Scientist: The target is a YugN-like family protein: MLIENSNLEGMTSDLGHLDKESEKIGFVRWQWEYTRATYDLKFTNGTDEYFLRFNTRAIEGKLENPDAVLKIEHIYIGRATFPHGLDYESPVPENILKAAKGKLEELKQALA

The starting design is an 83-residue minibinder: NIEEIVMEVKKELGKRYPDAVFIEGLGDIAKVFAIDVENDLEVLIEGEDGKIKLITEKGNELEFEPESAEEATETVQEFIDSQ

Modelled complex:
Amino acid sequence: MLIENSNLEGMTSDLGHLDKESEKIGFVRWQWEYTRATYDLKFTNGTDEYFLRFNTRAIEGKLENPDAVLKIEHIYIGRATFPHGLDYESPVPENILKAAKGKLEELKQALA
Amino acid sequence: NIEEIVMEVKKELGKRYPDAVFIEGLGDIAKVFAIDVENDLEVLIEGEDGKIKLITEKGNELEFEPESAEEATETVQEFIDSQ
Repeated sequence: MLIENSNLEGMTSDLGHLDKESEKIGFVRWQWEYTRATYDLKFTNGTDEYFLRFNTRAIEGKLENPDAVLKIEHIYIGRATFPHGLDYESPVPENILKAAKGKLEELKQALA
Repeated sequence: NIEEIVMEVKKELGKRYPDAVFIEGLGDIAKVFAIDVENDLEVLIEGEDGKIKLITEKGNELEFEPESAEEATETVQEFIDSQ
């Protein structure tokens, strides 16, 4: 499920600041390239697991440098699938969605 | 061990609050989680060095050394109820 109107999409931050503030909120970064990174936050309700995910792209520098400037791209929430996939088709419970949006607002304020 | 106690507390809170949201990824999953009760109260539960620390969004804190998972659960429950 794409999360629209978060006001985070398009925001920029240096890598060091983004890592620090997102980690305080609970996000875990994983990167697959020098210019892209994915940040995940896990939510559970009973036995079901959901990830709030935002993708980033370096618009200045590379991810080996904490001064690299990352742009936040799309923001997703979905039921977790093995190994690191999201089920975008299953509905997300309202309590999960509200908690996730609360964490996005915390991140927006931390990056502002 | 404190990890086992924290995992048991999480399990028991899930039974008592079936609509609660657990937030994970705040460090070692076995030692740290947050519970969001009815989208109204978020409590961070952290186990470290034989102690459990509880922190609310408003900054109310409690730290204690549990003797058992049952004692830990009741202390956490009382903390939640006092908010």

How does it sit?

Colleague: Its first strand pairs with the target strand carrying K42 and T44. Binder V21 and I23 rest against target F43 and its neighbours, while binder E42 forms a salt bridge with target K103. All structures and outcomes here are computed predictions about the interface, not measurements.

Scientist: The first round changes binder L to V at position 26 and E to D at position 42. The leucine touches target G26, and the glutamate pairs with target K103. What happens?

Colleague: Together they are predicted to impair binding severely. No reliable bound arrangement emerges. The shorter side chains may fail to reach their partners, but neither edit can be blamed alone.

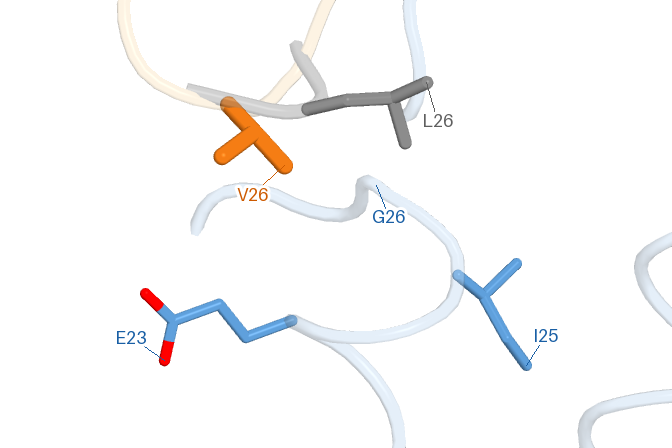
L to V at position 26 is shown near target E23, I25 and G26, with the old side chain gray, the new one orange and target residues blue. In every panel, a dashed line is a polar contact in that particular model; the text follows the consensus of the predictions, so the two can differ.

Scientist: What about I to D at position 23? The isoleucine lies against target L41, F43 and K103.

Colleague: That is predicted to be very damaging. The binder has no dependable placement, probably because burying a charge against this largely nonpolar patch is costly.

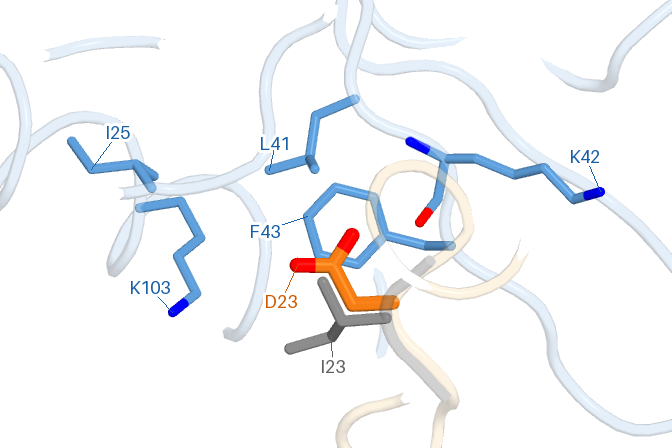
I to D at position 23 is overlaid on the earlier pose, near target L41, F43 and K103.

Scientist: And F to Q at position 22, where the backbone hydrogen-bonds to target T44?

Colleague: It is predicted to impair binding greatly, and the docking becomes uncertain. Glutamine can make the same backbone bond, so the ring may matter for holding the binder's strand in shape.

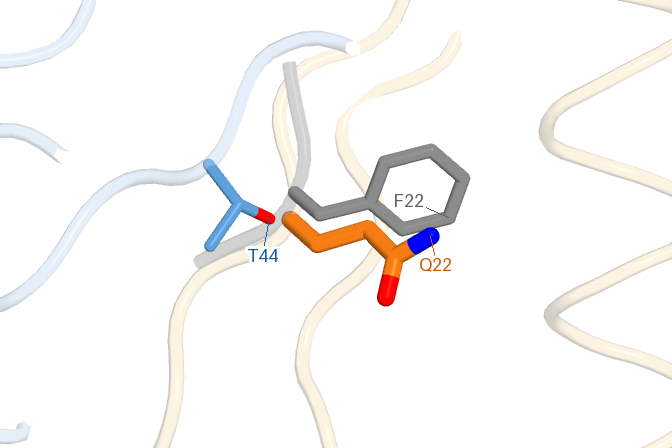
F to Q at position 22 appears beside target T44.

Scientist: Next is A to F at position 20, a loop residue that grazes target T44 and N45.

Colleague: This is predicted to improve binding and becomes the running best. The ring itself still makes little contact, but the binder shifts. Binder K10 gains a hydrogen bond to target T44, and binder L26 and I35 meet target V28 and A99, respectively. Binder E24 loses its hydrogen bonds to target K42 and T44, as does binder N39 to target N95. The benefit seems to come from this reseating.

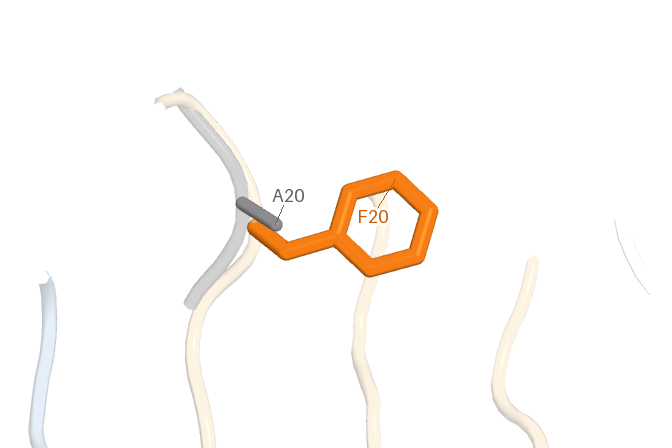
A to F at position 20 is shown with no target residue near enough to draw.

Scientist: From there, what of F to V at position 20 with F to D at position 22? The former brushes target T44 and N45, and the latter pairs with the T44 backbone.

Colleague: The combination is predicted to be highly damaging. No convincing complex forms. Aspartate suits strands poorly and may disrupt the pairing, though losing the ring at 20 could contribute.

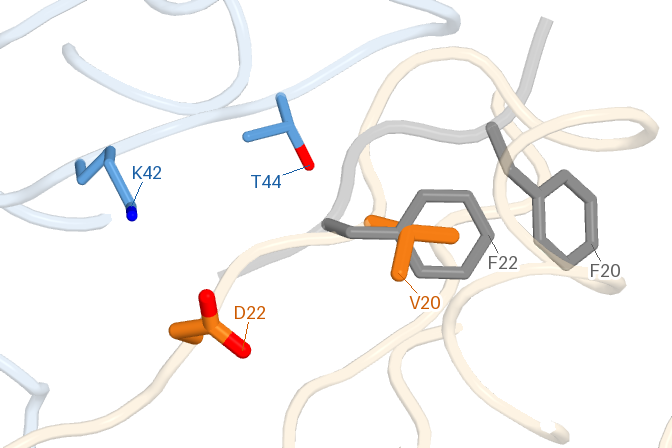
F to V at position 20 and F to D at position 22 are overlaid on the earlier pose, near target K42 and T44.

Scientist: How about V to M at position 21 with I to M at position 23? The valine touches target F43, N95 and I96, and the isoleucine target L41, F43 and K103.

Colleague: They are predicted to impair binding sharply, leaving the binder's position unresolved. Hydrophobicity alone seems insufficient. Beta-branched side chains may brace the strand and fit this surface better than flexible methionines.

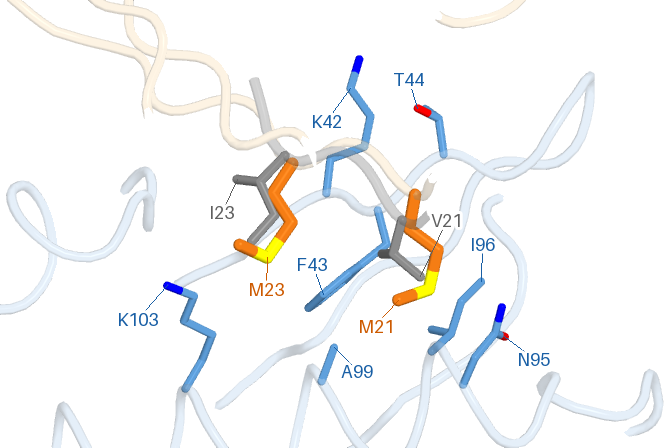
V to M at position 21 and I to M at position 23 are shown with target F43, I96 and K103.

Scientist: Suppose only that valine changes, V to F at position 21, against target F43, N95 and I96?

Colleague: That is predicted to be damaging. The ring keeps those partners and adds target N45 and A99, and binder E24 regains its backbone bond to target K42. However, binder K10, D19 and I35 lose their respective contacts with target T44, N95 and A99. The extra bulk probably pushes them out of reach.

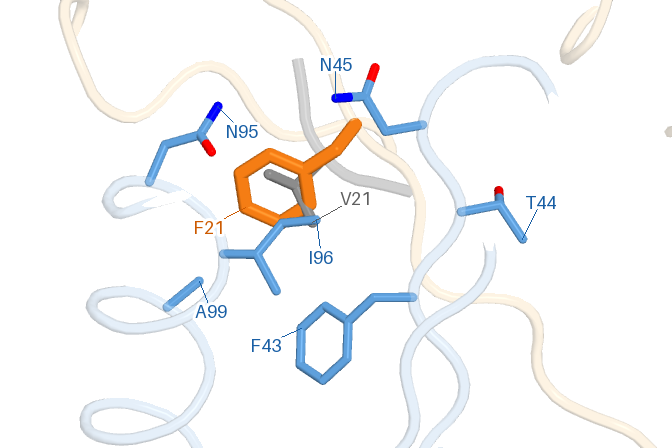
V to F at position 21 appears among target F43, N45, N95, I96 and A99.

Scientist: The next round has F to W at position 33, which only skims target K24, I25 and K103.

Colleague: It is predicted to be tolerated, and the running best stays as it is. Tryptophan settles against target I25 and G26, but the added contact brings no evident advantage.

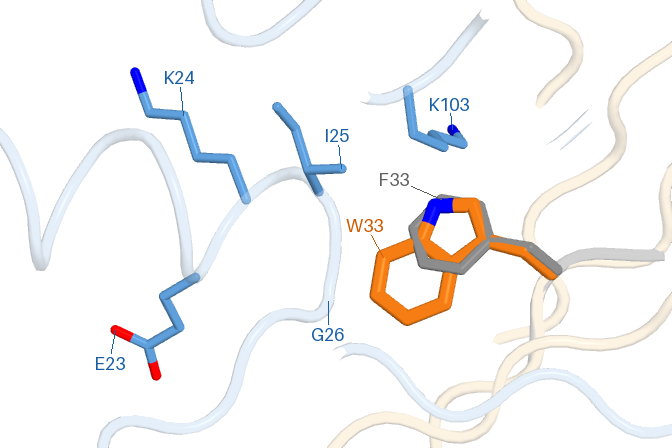
F to W at position 33 is shown near target K24, I25, G26 and K103.

Scientist: What about E to R at position 42? The glutamate bridges to target K103 but also lies near the negative target E106.

Colleague: The reversal is predicted to be severely damaging, with no trustworthy docking. Repulsion from target K103 probably outweighs any attraction to E106. The earlier aspartate variant suggests that reach could matter too, although it carries another edit.

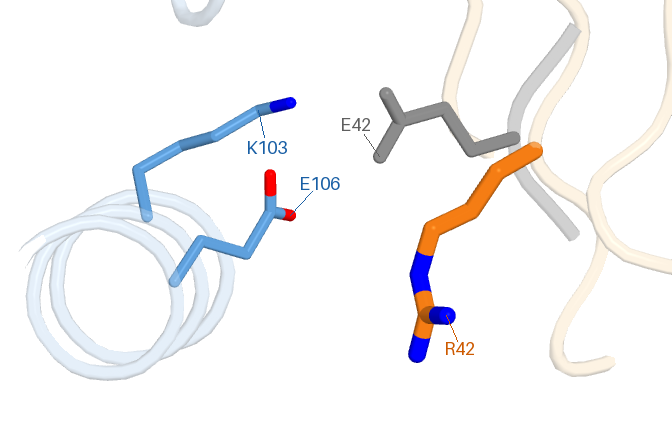
E to R at position 42 appears with target K103 and E106.

Scientist: And T to V at position 73, in the binder's second helix, with no lasting target contact?

Colleague: That is predicted to be neutral and is not carried forward. Valine also stays clear of the target, which likely explains it.

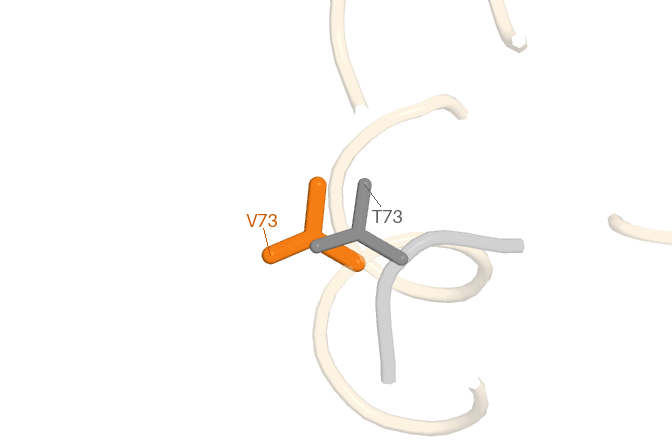
T to V at position 73 is shown with no target residue within drawing range.

Scientist: How does K to N at position 10 fare? This helix lysine hydrogen-bonds to target T44.

Colleague: It is predicted to be tolerated, though the running best keeps lysine. The bond disappears, and target A99 touches binder V21 in place of binder I35 and V37. The lysine's bond therefore seems dispensable.

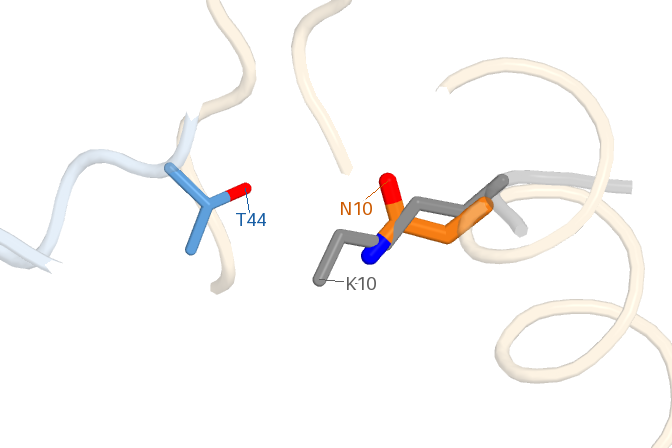
K to N at position 10 appears beside target T44.

Scientist: Now take F to L at position 22 with V to S at position 37. The phenylalanine's backbone pairs with target T44, and the loop valine leans on target K98 and A99.

Colleague: The pair is predicted to impair binding. The backbone bond survives, but serine only grazes target N95 and K98, and binder I35 leaves target A99. Reduced nonpolar packing, the missing ring or both may be responsible.

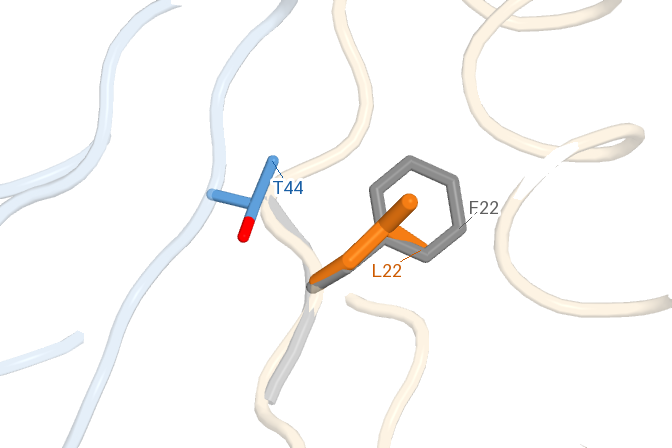
F to L at position 22 is shown with target T44.

Scientist: What about F to H at position 22 alone, at that same pairing with target T44?

Colleague: It is predicted to be damaging. The pairing holds, but binder V37 loses target A99. A smaller, more polar ring may support the binder's shape less well than phenylalanine.

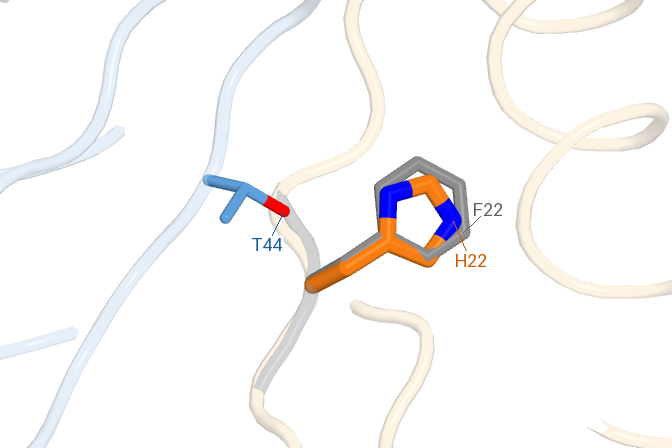
F to H at position 22 appears next to target T44.

Scientist: And F to R at position 22 with E to R at position 24? Position 22 pairs with target T44, while the glutamate now hardly reaches target K42.

Colleague: These are predicted to impair binding drastically, and no credible placement remains. Positive charge near target K42 may be unfavorable, but losing the phenylalanine could be enough.

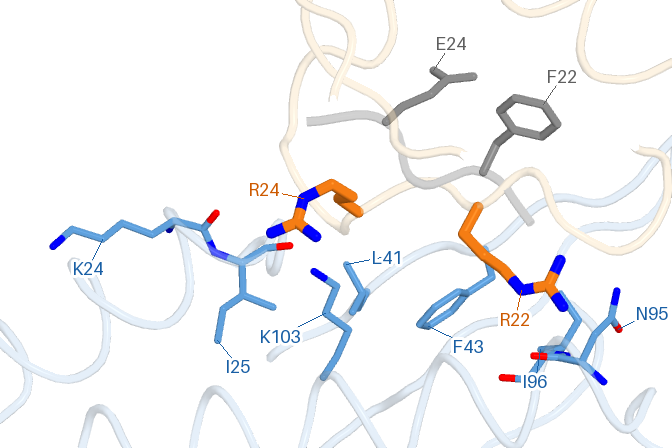
F to R at position 22 and E to R at position 24 are overlaid on the earlier pose, with target L41, F43 and K103.

Scientist: Next come G to F at position 25 and L to E at position 26. The glycine has no stable target contact, and the leucine rests on target V28.

Colleague: They are predicted to be advantageous, and both join the running best. Binder F25 covers target I25 and G26, while binder E26 still meets target V28. The backbones of binder P18 and F20 gain hydrogen bonds to target N45, and binder K10 releases target T44. The ring plausibly fills unused space, but the edits' contributions cannot be separated.

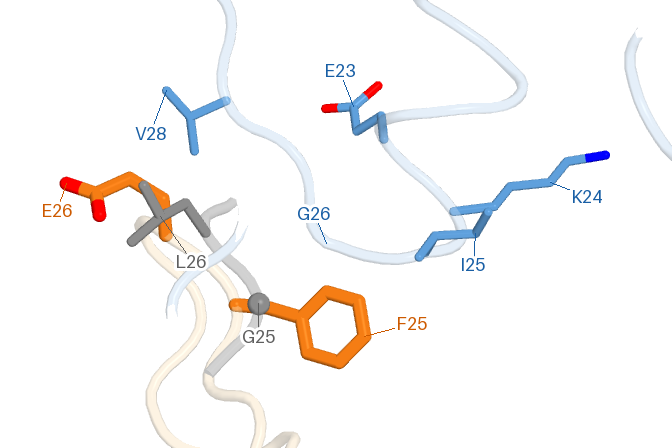
G to F at position 25 and L to E at position 26 are shown near target I25, G26 and V28.

Scientist: On that design, what does F to L at position 33 do? The ring lightly touches target K24, I25 and K103.

Colleague: It is predicted to improve binding greatly and is kept. Leucine only brushes target K103, and binder K10 regains its bond to target T44. These contacts do not explain so large a gain. Perhaps the smaller side chain leaves room for binder F25.

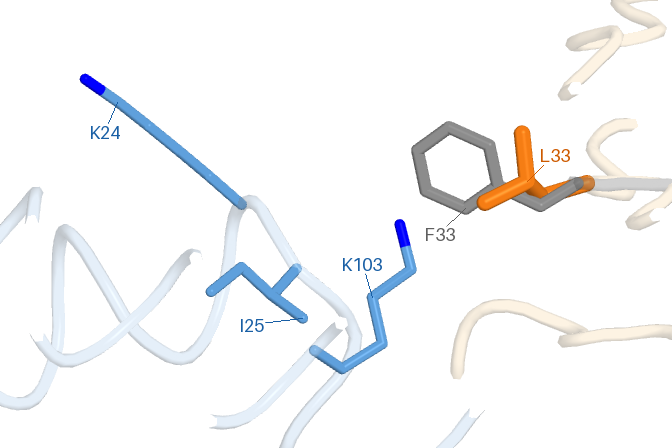
F to L at position 33 appears with target K24, I25 and K103.

Scientist: Which design is best overall?

Colleague: The one carrying F20, F25, E26 and L33, which is predicted to bind far better than the start: NIEEIVMEVKKELGKRYPDFVFIEFEGDIAKVLAIDVENDLEVLIEGEDGKIKLITEKGNELEFEPESAEEATETVQEFIDSQ

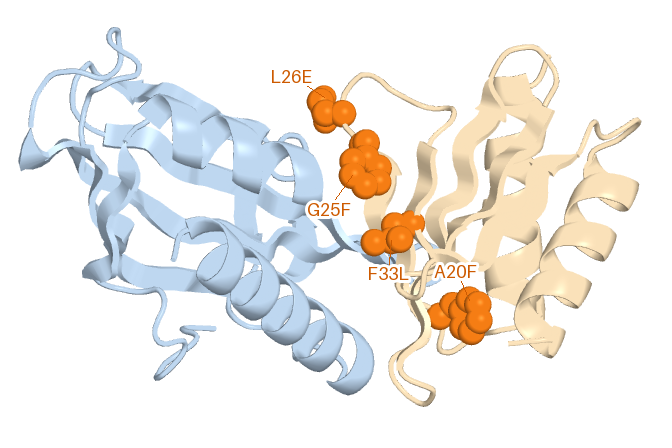
The whole final complex is shown with the target pale blue, the binder pale orange and side chains that differ from the start as orange spheres.

Scientist: So what does this target want from a binder?

Colleague: The predictions favor a binder strand paired with target T44, with phenylalanine at 22 and beta-branched, nonpolar V21 and I23 against the patch around target F43. They favor binder E42 opposite target K103, and nonpolar I35 and V37 against target A99. Around that core, they prefer phenylalanine at binder position 20, F25 together with E26, and, in that setting, leucine at 33. Binder positions 10 and 73 look more forgiving. The predictions argue against aspartate at 23, a bulky ring at 21, methionines at both sites, polar replacements at 22 and positive charge at 42.